# Designing a nanobody against a DUF2262 domain protein

The target was a DUF2262 domain-containing protein from Eubacteriales, possibly a single domain of it. The site examined was a set of strands and adjoining loops, where acidic side chains lie among small polar and hydrophobic ones.

Target sequence: MIKFDEELELYTTEIDGVIFTWEEEPPKDAEEQAAEAAANYRERLPEIIAFMLPSLRQMYGEVTAEEAARKIGRPSIDLDAGQVSYCEQRFDDMHIFSFEFSGDDFQELDYLSIDG

Starting nanobody: DVQLVESGGGLVQPGGSLRLSCAASESIKRFIFTAWYRQGPGEQRELVAVILRDLKTKYADSVKGRFTISRDNAKNMVYLLMSNLRPEDTAVYYCNRGSNGPWGQGTQVTVSS

The predicted pose of the binder on its target:
Amino acid sequence: MIKFDEELELYTTEIDGVIFTWEEEPPKDAEEQAAEAAANYRERLPEIIAFMLPSLRQMYGEVTAEEAARKIGRPSIDLDAGQVSYCEQRFDDMHIFSFEFSGDDFQELDYLSIDG
Amino acid sequence: DVQLVESGGGLVQPGGSLRLSCAASESIKRFIFTAWYRQGPGEQRELVAVILRDLKTKYADSVKGRFTISRDNAKNMVYLLMSNLRPEDTAVYYCNRGSNGPWGQGTQVTVSS
Repeated sequence: MIKFDEELELYTTEIDGVIFTWEEEPPKDAEEQAAEAAANYRERLPEIIAFMLPSLRQMYGEVTAEEAARKIGRPSIDLDAGQVSYCEQRFDDMHIFSFEFSGDDFQELDYLSIDG
Repeated sequence: DVQLVESGGGLVQPGGSLRLSCAASESIKRFIFTAWYRQGPGEQRELVAVILRDLKTKYADSVKGRFTISRDNAKNMVYLLMSNLRPEDTAVYYCNRGSNGPWGQGTQVTVSS
């Protein structure tokens, strides 16, 4: 399931709509770690959305939690760096959303940027 | 931390071209994206062009069709080719991998007769 993309020199997989990337060869249990992280991401999504909403509202005006959940798109998660990025967000054609996390269940979130 | 250094700015006439360069201290292929921003006199810094890790590109409406962002992974460089320049493109141009990191000094582009 984890494949190496020779153009990007990255290992990647997708589990339940969550993209994972590794810069170096993943550990032998990486698929299990990714599956657990994907499940944790889904369980934490309401809190992740609440974390993002103030910045989304500052940029885009009236935004509900439901709209944000629909429009942020698939996350791309770098477990080694502790970073989540949204390159497929549908609020506009220009920006990329990202934040940092620590821990294995997204309890600590920080450094949200709406950038590109 | 990764350092990004801008260069290639200068004075050009309207309709002219410039290529800006962004040199990285580490491998740029691993960045989720690299972007060019600009800040005109008395203006807020604005996003101009983005190149994603998978080489997809995005552009502000004001520069579409005139500017091209590209990446050379072997040289750890990101470029902004600016064509058909207009006076309103006058600004300090910055490259960065997000608004969270430190900003460099930028490179001045001045489009004037």

Residues are numbered sequentially along each chain, without an antibody numbering scheme. All structures and changes in binding were computed, not measured. Each design was compared with the parent sequence, the best up to that point.

## K29->R, I32->V and K58->L

The first design altered the binder's K29 and I32 in CDR1 and K58 in CDR2. Their partners were unknown, because the starting nanobody could not be placed reliably on the target. Predicted binding was reduced. The placement stayed uncertain, leaving no contacts to explain why.

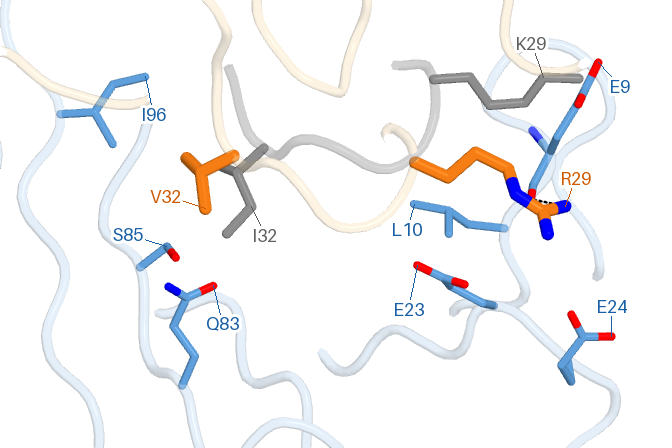
K29->R and I32->V near target E9, E23 and S85, with old side chains gray, new ones orange and target residues blue, as in all close-ups. Dashes in these pictures mark polar contacts in a single prediction; the text goes by what most predictions agree on, which may be fewer bonds.

## Y59->W, G98->L and N100->L

Greasier side chains replaced binder Y59 in CDR2 and G98 and N100 in CDR3, none with known contacts. This design ranked lower, again without a dependable model of the complex.

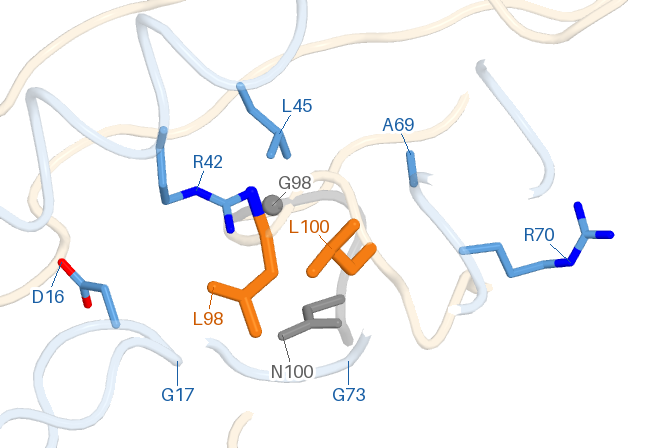
N100->L and G98->L near target D16, R42 and R70, with the old binder superimposed on the new pose.

## I32->R

Binder I32, its partners still undefined, became a long, charged arginine. The nanobody was predicted to bind more weakly. It found no settled orientation, so the cause remained open.

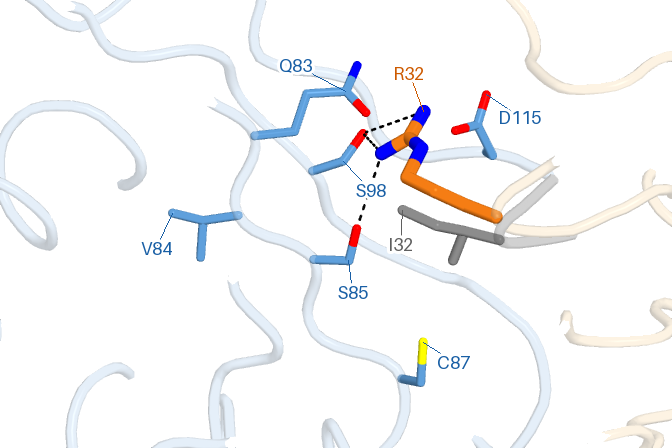
I32->R near target Q83, S85 and D115.

## G101->Y

Tyrosine replaced binder G101, a CDR3 residue with no established contacts. Predicted binding improved, and this design became the parent sequence. The nanobody now took a defined position, although Y101 made no persistent contact with the target. The ring may have acted indirectly by restricting a flexible loop.

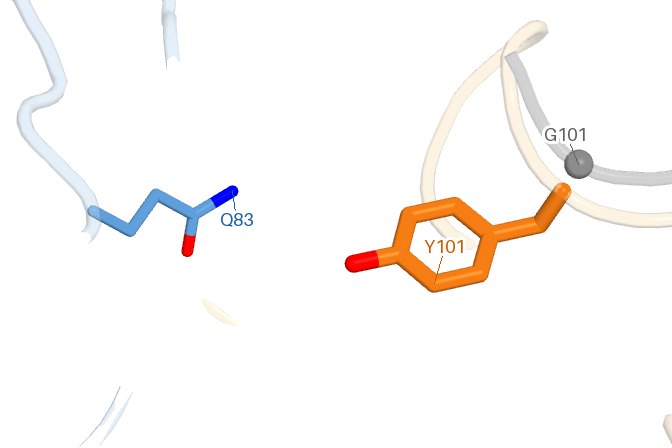
G101->Y with target Q83.

## G98->K

Binder G98 only grazed target D115 before being changed to lysine. Predicted binding was sharply reduced, and the defined orientation disappeared. Despite the nearby acid, there may have been no room for a long side chain, or the loop may have needed glycine's flexibility.

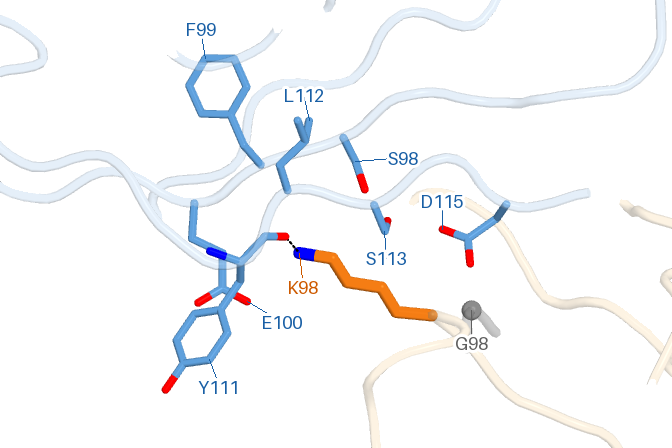
G98->K near target E100, S113 and D115.

## F33->Y, A35->L and Y101->V

In CDR1, binder F33 lay against target I96, D115 and G116, while A35 brushed G116; binder Y101 had no lasting partner. With all three mutated, the design ranked far lower and could not be placed reliably. Crowding by leucine or removal of the Y101 ring could have been responsible, but the effects were not separated.

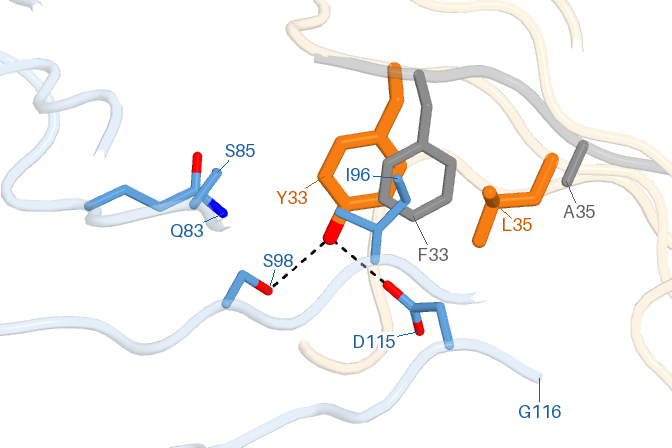
F33->Y and A35->L near target I96, D115 and G116.

## R30->S, V50->Y and R53->Y

Binder R30 in CDR1 formed a salt bridge with target E23. In CDR2, V50 rested on target G116 and R53 on target L10. Together, the mutations greatly improved predicted binding, and all were carried into the parent sequence.

Binder S30 hydrogen-bonded to target E23, as S27 now did too. Binder Y50 reached target M94, packing against it and bonding to its backbone, while Y53 covered target T21, S76 and C87. The rings probably filled the interface better, outweighing lost links from binder K29 to the target E9 carboxylate and from binder Y37 to target D115.

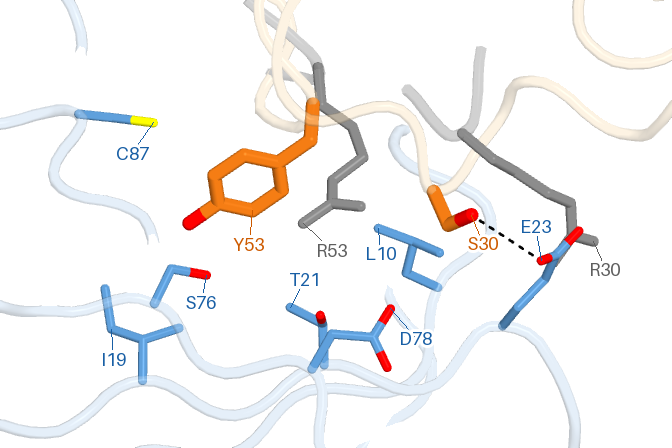
R53->Y and R30->S near target T21, E23, S76 and C87.

## I32->L and Y101->R

Binder I32 sat against target S85, and Y101 lightly touched target E100. Leucine and arginine in their places were predicted to bind much more weakly, with no reliable orientation. Either the shifted branch at position 32 or the missing ring at 101 might have unsettled the fit.

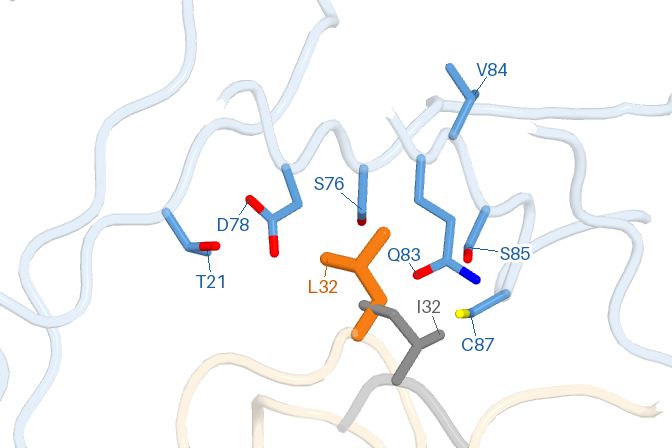
I32->L near target D78, Q83 and S85.

## K29->R, I32->V and Y50->V

Binder K29 bonded to the backbone of target E9 and E23, I32 met target S85, and Y50 engaged target M94 and G116. This design ranked far lower. Binder R29 gained a salt bridge with target E23 and V32 still met S85, but V50 hardly reached M94, and binder K58 lost its bond to the target D93 backbone. The shortened residue 50 was a likely cause, though not isolated here.

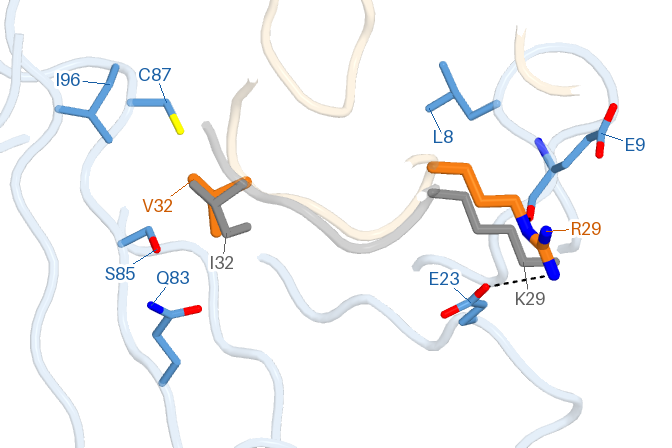
K29->R and I32->V near target E9, E23 and S85.

## I32->V and D54->T

Here the trimming of binder I32, against target S85, was paired with mutation of D54, a CDR2 residue that skimmed target L8. Predicted binding improved, and both mutations joined the parent sequence. Their own contacts were unchanged, but binder Y53 added packing on target L10, and binder K58 formed a salt bridge with target D93. A smaller side chain, or one less negative charge near an acidic target, may have let the loops settle.

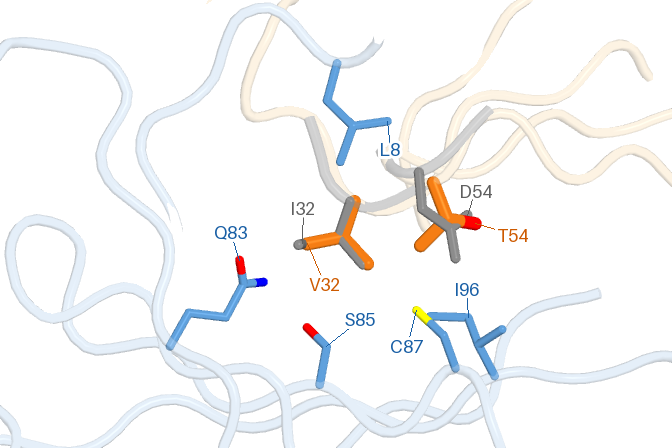
I32->V and D54->T near target L8 and S85.

## Y50->V

This mutation alone removed the binder tyrosine that packed on target M94 and G116 and bonded to the M94 backbone. Predicted binding fell steeply. Valine retained only the G116 contact, and the bridge from binder K58 to target D93 broke. Tyrosine's reach and hydroxyl apparently secured this edge of the site.

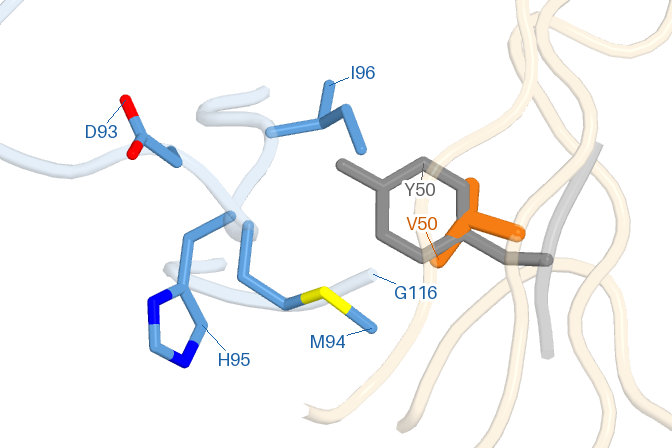
Y50->V near target D93, M94 and G116.

## S30->R

Binder S30, hydrogen-bonded to target E23, was returned to arginine. Predicted binding was essentially unchanged, and the parent sequence kept serine. Arginine formed salt bridges with target E23 and D78, perhaps offset by the cost of desolvating and ordering a long, charged side chain.

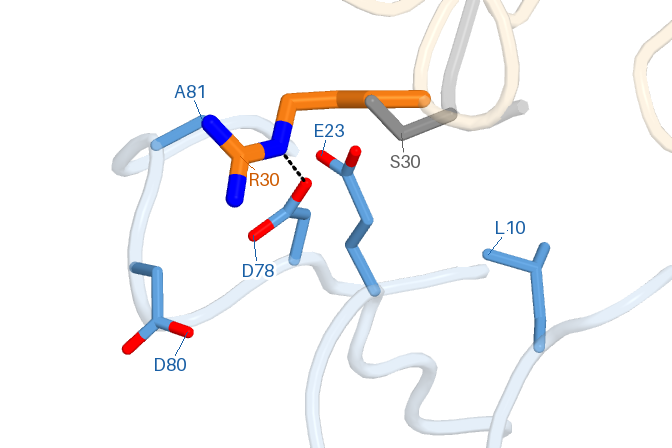
S30->R near target E23 and D78.

## F33->Y, L55->V and S99->V

Binder F33 covered target I96, D115 and G116, and L55 in CDR2 lay on target E7 and L8. In CDR3, S99 bonded to target D115 through side chain and backbone. The design ranked about level and was not adopted.

Binder Y33 traded target I96 for a bond to the G116 backbone, and V55 lost target L8. Binder V99 kept the backbone bond to D115 and packed on target S113. Gains and losses may have cancelled.

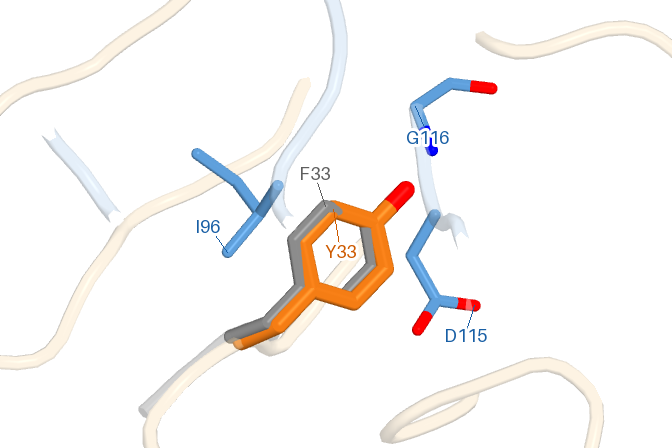
F33->Y near target I96, D115 and G116.

## V32->K and Y53->N

Binder V32 touched target S85, while Y53 spanned target L10, T21, S76 and C87 and hydrogen-bonded to S76. The double mutant was predicted to bind far more weakly. Binder K32 lay against target D78 instead, N53 scarcely touched the target, and binder S27 and S30 both lost their bonds to target E23. Uncovering the patch beneath the ring probably contributed.

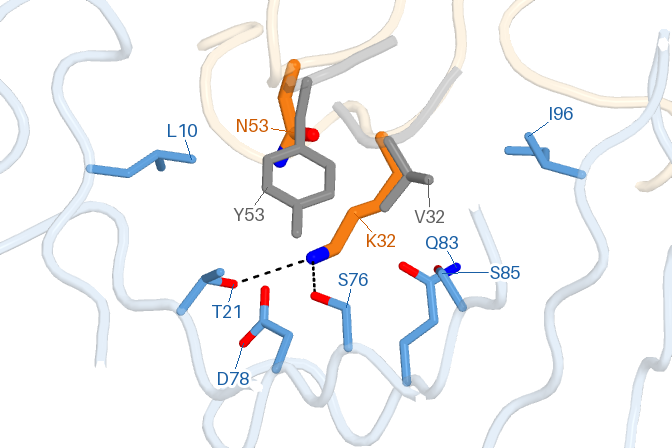
Y53->N and V32->K near target L10, T21, D78 and S85.

## S27->K, S30->M and F33->T

These CDR1 mutations replaced both binder serines bonded to target E23, along with the ring over target I96, D115 and G116. Predicted binding was greatly reduced, and no trustworthy orientation remained. Losing polar and aromatic anchors together may have been too much for the loop.

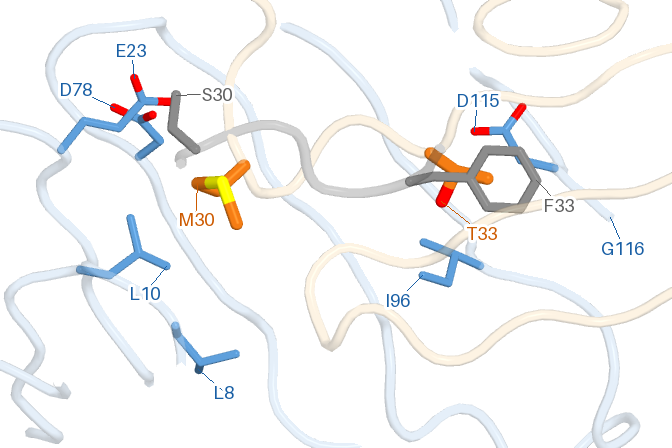
S30->M and F33->T near target E23, I96 and D115.

## K29->Q, Y53->E and K58->S

Binder K29 leaned on target E9 and E23, Y53 covered the patch around target S76, and K58 held target D93 and M94. This design ranked much lower. The nanobody moved to a different pose, with E53 grazing target A39 and S58 bonded to the target M1 backbone. Removing two positive charges and adding a negative one plausibly disfavored the acidic site.

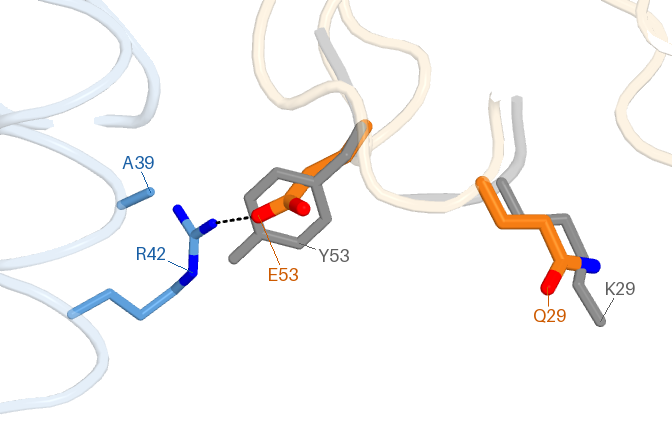
Y53->E and K29->Q with target A39 and R42, the old binder superimposed on the new pose.

## Y53->R

Binder Y53, lying across target L10, T21, S76 and C87, reverted to arginine on its own. Predicted binding was reduced. Only the L10 contact survived, and binder S27 lost its bond to target E23. This uncharged patch seemed to suit a broad ring better than a flexible cation.

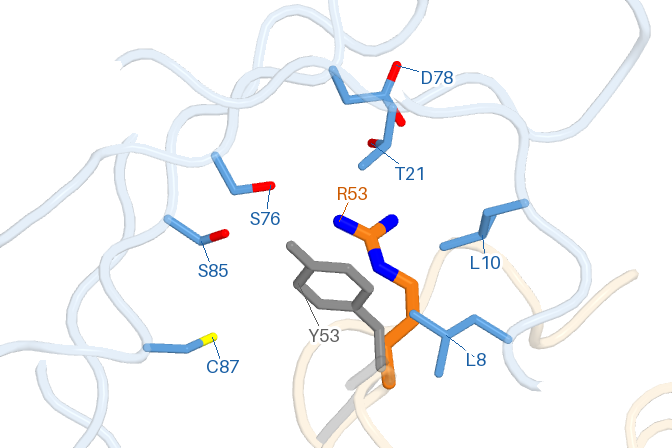
Y53->R near target L10, T21, S76 and C87.

## L52->Y, Y53->F and L55->Y

In CDR2, binder L52 packed on target C87 and I96, Y53 bonded to target S76, and L55 met target E7 and L8. The design with three new rings ranked far lower. Binder Y52 gained a bond to target S85, but F53 lost target C87 and the S76 bond, and Y55 lost target E7. The added bulk may have distorted the loop's fit.

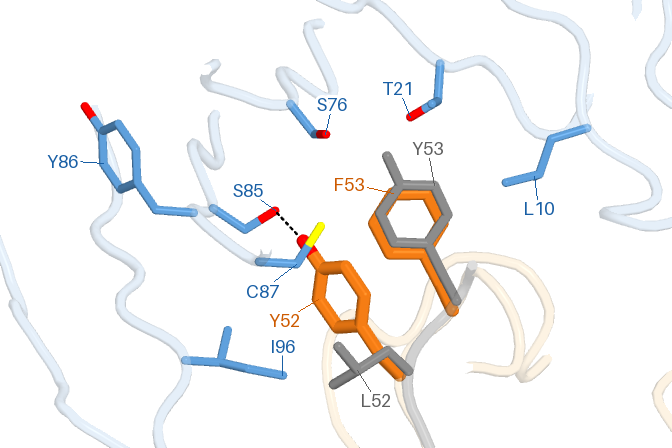
Y53->F and L52->Y near target S76, S85, C87 and I96.

## V32->G, Y53->F and S99->Q

These mutations removed the binder side chain touching target S85 and the binder hydroxyls bonded to target S76 and D115. Weaker binding was predicted. Binder G32 made no stable contact, F53 kept only target S76 and C87, and Q99 retained just the backbone bond to D115. Several small losses probably added up.

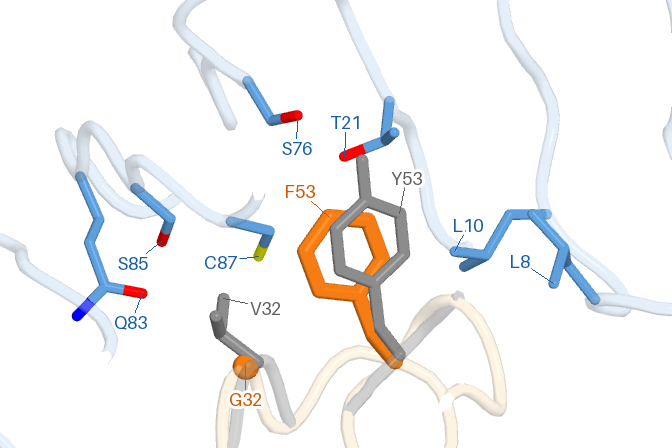
Y53->F and V32->G near target L10, S76 and S85.

## What the target favored

The best design carried R30->S, I32->V, V50->Y, R53->Y, D54->T and G101->Y. It ranked far above the start, with a confidently modelled interface.

Final sequence: DVQLVESGGGLVQPGGSLRLSCAASESIKSFVFTAWYRQGPGEQRELVAYILYTLKTKYADSVKGRFTISRDNAKNMVYLLMSNLRPEDTAVYYCNRGSNYPWGQGTQVTVSS

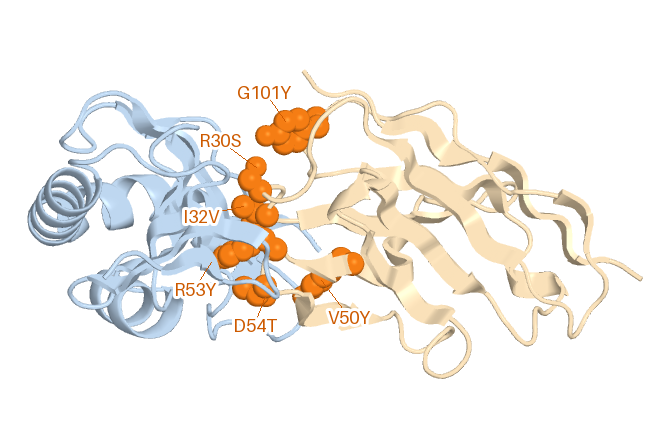
The final complex, with the target pale blue, the binder pale orange and side chains differing from the start as orange spheres.

The predictions most clearly favored two CDR2 tyrosines: binder Y50, reaching target M94 and its backbone, and Y53, covering target L10, T21, S76 and C87. Around them, binder F33 and L52 supplied hydrophobic packing on target I96, and compact V32 fitted against target S85. Binder Y101 was preferred to glycine despite making little contact.

Polar partners completed the modelled interface: binder S27 and S30 for target E23, K58 for target D93, and S99 for target D115. Arginine served about equally at binder position 30, and tyrosine at 33 and valine at 55 and 99 were tolerated in combination.

The predictions argued against valine at binder position 50, arginine at 53 and lysine at 98. Designs that charged position 32, stripped the CDR1 anchors or crowded CDR2 with rings also ranked lower, mostly with several mutations at once. Although the site was acidic, added positive charge did not raise predicted affinity; well-fitted rings with hydroxyl groups were the better choice.